# An antibody Fv against archaeal RNA polymerase subunit H

The site on archaeal DNA-directed RNA polymerase subunit H posed a problem of mixed chemistry. Hydrophobic side chains lay among lysines, acidic residues and exposed backbone, so a binder had to cover nonpolar surface without stranding polar groups. All structures and outcomes here are a structural model's predictions, plausible but untested by experiment.

Target sequence: MLTHIIIKMHILQPKHTKLNEKESEEFLKKLNISKAQLPKIFIDDPSLQEGWEIGDIIKIERKDDETEEVAIYYRVVI

Starting Fv: VH: QVQLVQSGAEVRKPGASVKVSCKASGDSFNSHTMSWVRQAPGQGLEWMGGIIIQIDKVNYAQAFQGRVTITANESTSTAYMELSSLRSEDTAIYYCARLDYLLGIFEYWGAGTLVTVSS VL: DIQMTQSPSTLSASIGDRVTITCRASEGIDDDLAWYQQKPGKAPKLLIYKASTLQSGAPSRFSGSGSGTDFTLTISSLQPDDFATYYCQQALQAPYTFGGGTKLEIK

Predicted structure:
Amino acid sequence: MLTHIIIKMHILQPKHTKLNEKESEEFLKKLNISKAQLPKIFIDDPSLQEGWEIGDIIKIERKDDETEEVAIYYRVVI
Amino acid sequence: QVQLVQSGAEVRKPGASVKVSCKASGDSFNSHTMSWVRQAPGQGLEWMGGIIIQIDKVNYAQAFQGRVTITANESTSTAYMELSSLRSEDTAIYYCARLDYLLGIFEYWGAGTLVTVSS
Amino acid sequence: DIQMTQSPSTLSASIGDRVTITCRASEGIDDDLAWYQQKPGKAPKLLIYKASTLQSGAPSRFSGSGSGTDFTLTISSLQPDDFATYYCQQALQAPYTFGGGTKLEIK
């Protein structure tokens, strides 16, 4: 019962993943951008996990239930 | 399955401009970049630039800075490349191609749009 | 910009031959190198990425090697379907750049 509720809640929420230092460096190089050019997310945002810090790049994946398309967003913690 | 569908062939005179479109389907449009790569007859591949759709930022290759404009319309899932002050050496096939952010590679390509510049 | 120098520009070979094409970057690009195959009238097709990883669906006779600045594409036993032009591409960073191409002609 509880496991099904937790799984359902997880599926409906966007997936948030922190890029590590190497992934962040490569991401910025591949796009030729700086962190300042990324959209922002505040460090106190409820979607952020404990231990994520100012300056971390967060990958956000949102699946549209109707189309099954996955939209991907990147934001920098401030 | 990702598809990139480009607009049809164009003929222009020197000094004019041309605008080529690339409509994407099969994936989230604004989660990606769209690049433009040209190939003159008998020549190699030349990256012109790419737009990071989500933040509306464009990277241009130095050789095209000032003459090329790359834009995107999220509501129609369409990217555009406009090349101005056309010369005969701009006669080429213009491809749209989607960049893989993690690998830096172009896995998906349009079929190309022939642009002919002649007097 | 990172310049990519590819050689030879043209190569003639027979079916069954082992073929090697080289690519040199003007500065270190680690293993961030891709190889593309292009047939007449068609868009380029990815063959190899990260210098040595074969793209899904690509024939196993294709292999890649190298790191840093010097890279090699090898076709172990040339087939008629391999008549094409091959391009390397540095995949390290924008602005992206391609080698000048190698046209492989089958005798």

Binder residues carry VH or VL and are numbered sequentially along each chain; unprefixed residues are the target's. Each trial was built on, and compared with, the best design so far, the incumbent.

## 1. VH N30S/Q54E/G104A

Predicted binding was stronger, and this design became the incumbent. In CDR-H2, VH Q54 had hydrogen-bonded to the I72 and Y74 backbone; glutamate instead formed a salt bridge with R75 and packed against P39. VH A104 added a methyl group against K30, while VH 30 still only grazed Y73. The VH amino terminus also gained contacts, so no single swap could take the credit.

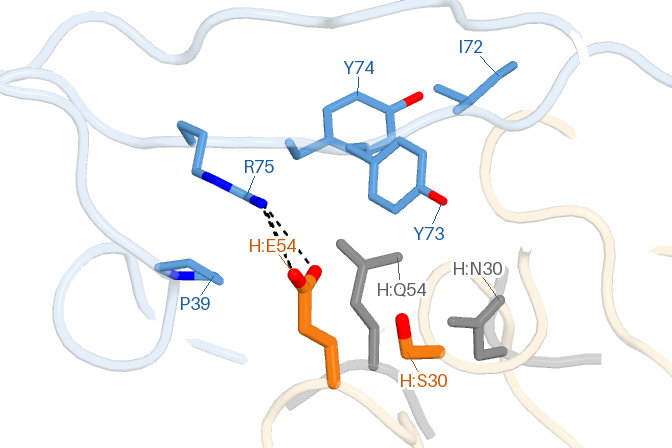
VH Q54E and N30S near P39, Y73 and R75, with old side chains gray, new ones orange and target residues blue. The close-ups each come from a single predicted structure, whose polar contacts are dashed; the description keeps to bonds found in a majority of the models.

## 2. VH Y101D, VL A94I

The predicted effect was positive, and both swaps were kept. In CDR-H3, aspartate retained the tyrosine's packing on F27 and L31, though not on Y74. In CDR-L3, VL I94 traded a backbone hydrogen bond for packing on L31. That nonpolar contact may have helped; an acid would not obviously suit the hydrophobic patch.

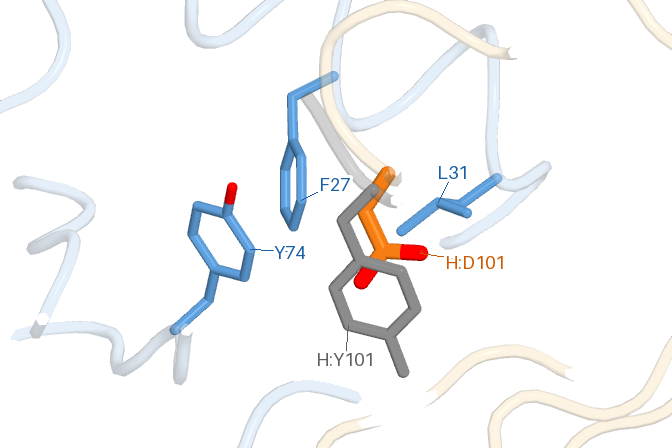
VH Y101D with F27, L31 and Y74.

## 3. VH K57L, VL Q93W

This pair was less likely to bind, by the model, and was dropped. VH 57 exchanged its hydrogen bond to the N32 backbone for packing on I33 and Q37. VL W93 still lay against K29 but lost glutamine's hydrogen bond. Packing apparently did not compensate in this combination.

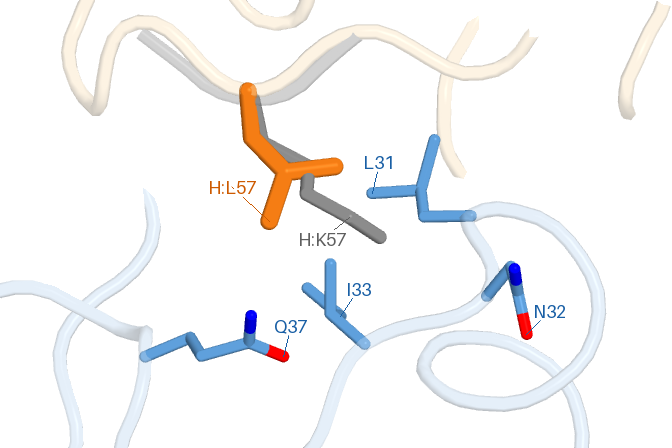
VH K57L near N32, I33 and Q37.

## 4. VH M34I/E107D

These conservative swaps strengthened predicted binding and joined the incumbent. Neither position touched the target steadily, before or after. The contacts left the gain unexplained, although an effect on loop shape was conceivable.

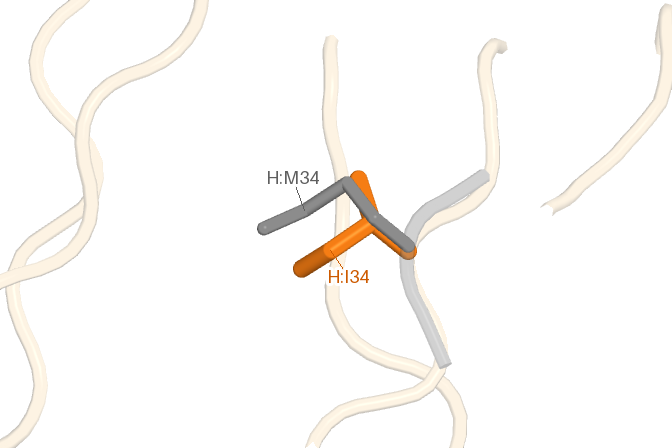
VH M34I, with no target residue close enough to draw.

## 5. VH D27Y/N59L/D101L

Predicted binding was much weaker, and the incumbent stood. VH N59 had hydrogen-bonded to N32 and the L31 backbone, whereas leucine could only pack on L31. VH Y27 lost a backbone bond to D64. VH L101, although more hydrophobic, kept L31 but lost F27 and Y74, the latter of which aspartate had by now reached.

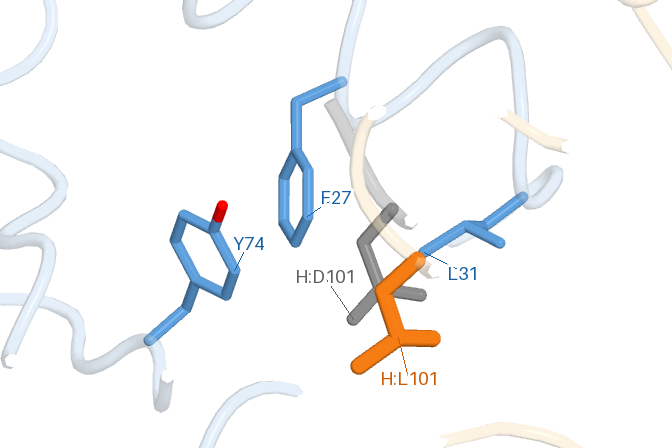
VH D101L with F27, L31 and Y74.

## 6. VH S28Y/K57S, VL Y96W

The predicted effect was strongly negative, so nothing was kept. VH Y28 spread across D64, E69, V70 and A71, but VH S57 lost the bond to the N32 backbone. VL W96, lacking tyrosine's hydroxyl, no longer bonded to the K30 backbone. The salt bridge to R75 also disappeared, and these polar losses may have outweighed the broader packing.

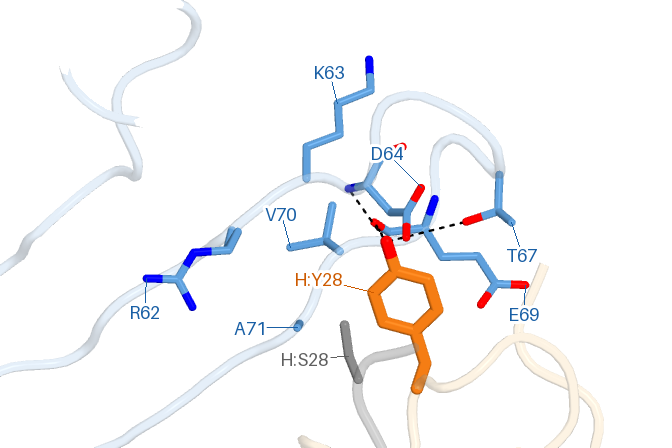
VH S28Y near D64, E69, V70 and A71.

## 7. VH K57E, VL I94S

The model made binding less likely, and the pair was discarded. Reversing the charge at VH 57 replaced the bond to the N32 backbone with one to Q37. The smaller VL S94 lost isoleucine's slight contact with L31. Either change could have been responsible.

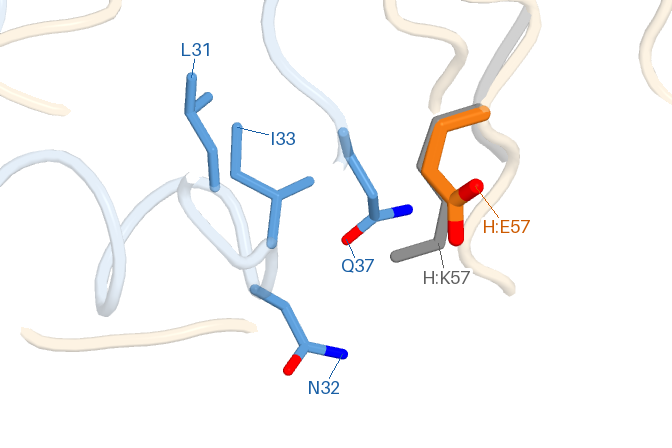
VH K57E near N32 and Q37.

## 8. VH L103R, VL D32Q

Predicted binding was essentially unchanged, leaving the incumbent in place. In CDR-L1, glutamine reduced the salt bridge with K30 to a hydrogen bond but removed a like-charge approach to E26, possibly an even trade. VH 103 merely brushed K30 as either residue.

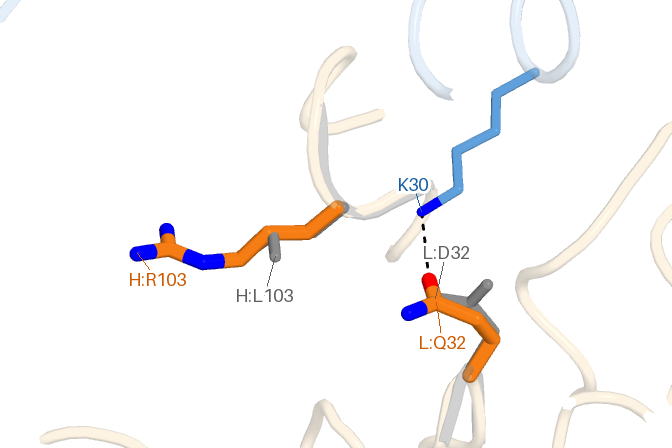
VL D32Q and VH L103R around K30.

## 9. VH K57I/L103Y

The predicted effect was neutral, and neither swap was adopted. VH I57 packed on I33 and Q37, much as leucine had, while VH Y103 remained at the fringe of K30. Lysine's bond to the N32 backbone therefore seemed dispensable, at least in this pairing.

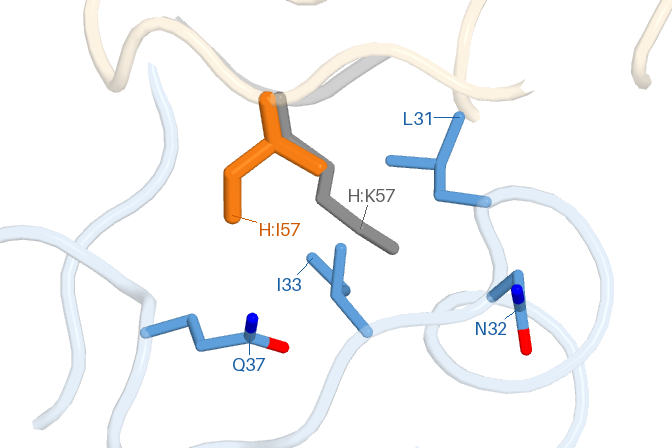
VH K57I near N32, I33 and Q37.

## 10. VH N59F, VL Q93E

This design was far less likely to bind, by the model, and was rejected. VL E93 gained a salt bridge with K29, but VH F59 lost the amide's hydrogen bonds and scarcely reached L31. CDR-H1 also lost bonds to D64. Together with trial 5, this suggested a need for polarity at VH 59, though neither trial isolated it.

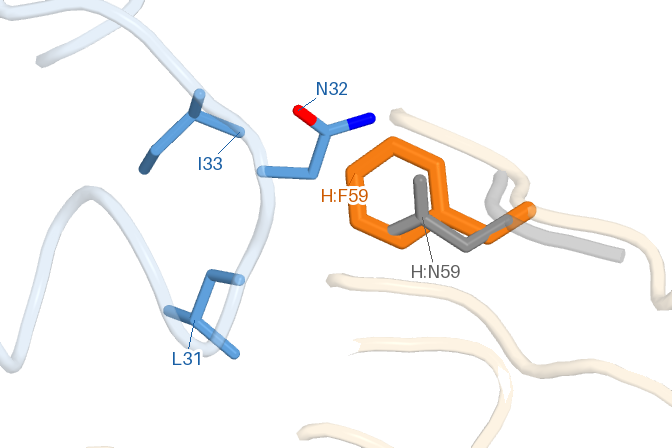
VH N59F near L31 and N32.

## 11. VH D27P/S28H, VL Q93M

Predicted binding held about level, so the incumbent stayed. CDR-H1 gave up hydrogen bonds to D64 but also shed an acid close to it, and VH H28 bonded to Y73 and packed on A71. VL M93 kept only the packing on K29. The lost bonds appeared replaceable.

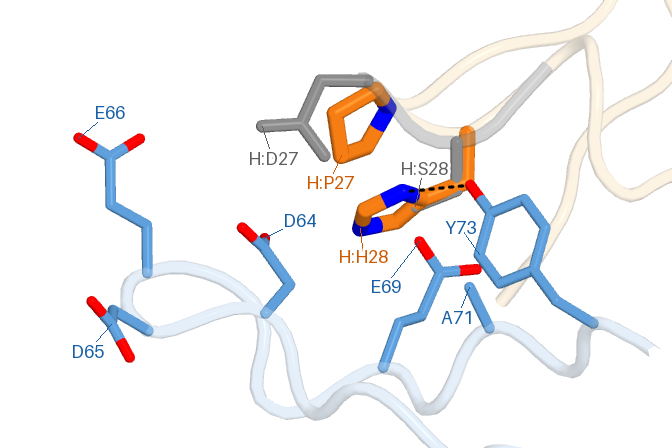
VH S28H and D27P near D64, A71 and Y73.

## 12. VH E54Q/D107E

Restoring these starting residues weakened predicted binding, and they were not retained. VH Q54 recovered its bonds to the I72 and Y74 backbone at the expense of R75 and P39. With trial 1, this pointed to the salt bridge as the better option, although VH 107, still out of contact, had also been part of an earlier gain.

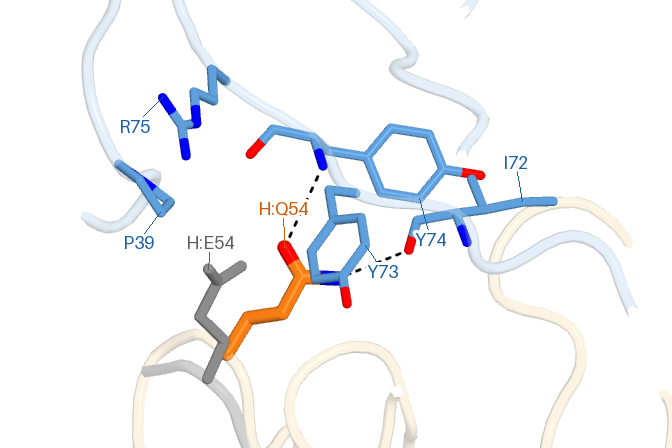
VH E54Q near P39, I72, Y74 and R75.

## 13. VH L99F/D101K/L103V

The predicted effect was sharply negative, and the incumbent remained. All three positions lost steady contact, including the packing of VH 101 on F27, L31 and Y74, and VH L102 left F27. CDR-H3 seemed to have been dislodged, perhaps by added bulk or by placing a lysine near a lysine-rich helix.

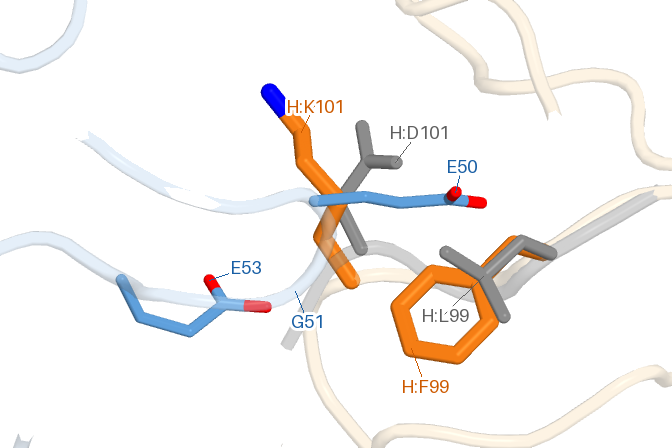
VH D101K and L99F near E50, G51 and E53, with the old binder laid onto the new pose.

## 14. VH L99V, VL I94V

Predicted binding hardly moved, and the swaps were set aside. VH V99 lost a marginal contact with L31, while VL V94 settled against N32. Both positions evidently tolerated a smaller aliphatic side chain.

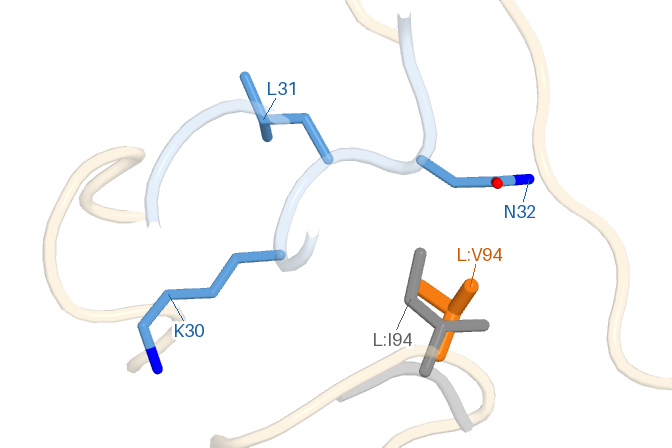
VL I94V near K30, L31 and N32.

## 15. VH S28F/D101L/Y108H

Binding was predicted to be weaker, and the incumbent held. VH F28 packed on R62, D64 and A71 but lost serine's hydrogen bonding. VH L101 again missed F27, and VH H108 lost tyrosine's bond and packing with E69. The added hydrophobic contact apparently fell short of these losses.

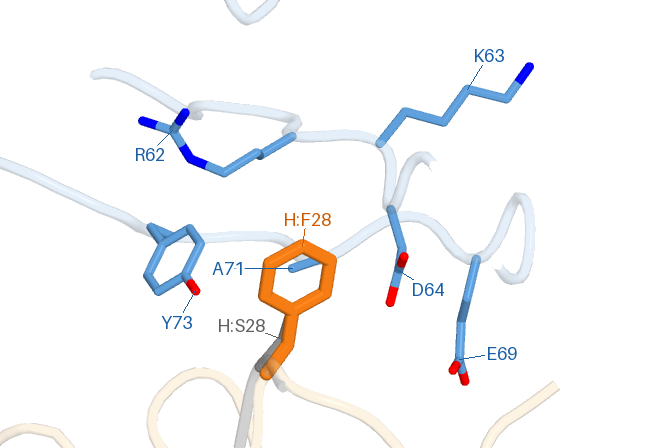
VH S28F near R62, D64 and A71.

## 16. VH S30W/S31F/L99H

Predicted binding fell steeply, and the swaps were rejected. VH W30 and VH H99 lost faint contacts with Y73 and L31 respectively, while VH F31 packed on Y73 as serine had. Such small changes hardly explained the drop, though the rings may have strained the loops.

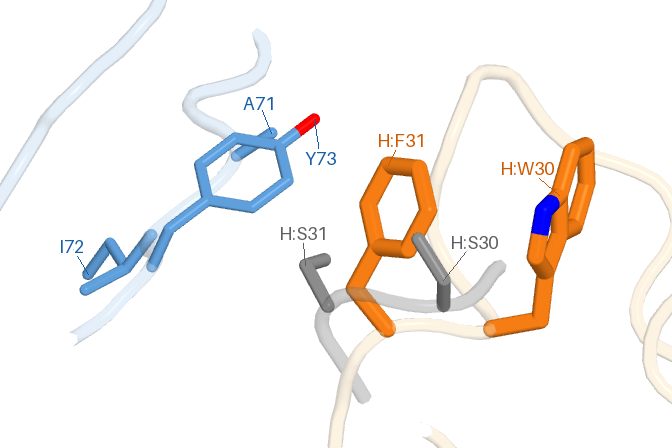
VH S31F and S30W near A71, I72 and Y73.

## What the target asked of a binder

The best design came from trial 4 and carried VH N30S/M34I/Q54E/Y101D/G104A/E107D and VL A94I. Its predicted binding was far stronger than at the start, with a confidently modelled interface.

Final Fv: VH: QVQLVQSGAEVRKPGASVKVSCKASGDSFSSHTISWVRQAPGQGLEWMGGIIIEIDKVNYAQAFQGRVTITANESTSTAYMELSSLRSEDTAIYYCARLDDLLAIFDYWGAGTLVTVSS VL: DIQMTQSPSTLSASIGDRVTITCRASEGIDDDLAWYQQKPGKAPKLLIYKASTLQSGAPSRFSGSGSGTDFTLTISSLQPDDFATYYCQQALQIPYTFGGGTKLEIK

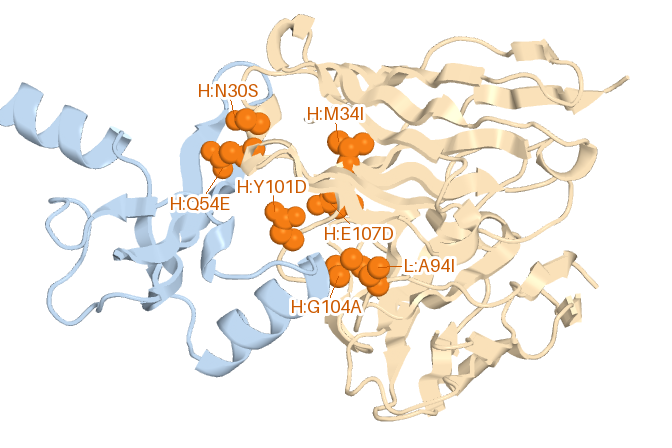
The final complex, target pale blue and binder pale orange, with side chains changed from the start as orange spheres.

Because swaps came in groups, individual preferences remained inferences. The predictions favored an acid at VH 54 facing R75, an amide at VH 59 for N32 and the L31 backbone, and tyrosines at VL 96 and VH 108 for the K30 backbone and E69. VH D101 and VH L102 covered the patch around F27, VH I52 packed on L31, and VH A104 lay against K30.

VH 28 and VL 32 suited side chains able to hydrogen-bond, and VL 94 a branched aliphatic one. VH 57 tolerated isoleucine, and VH 103 arginine or tyrosine. The predictions disfavored designs with hydrophobic residues at VH 59, leucine or lysine at VH 101, rings at VH 99, or large hydrophobic aromatics added to CDR-H1.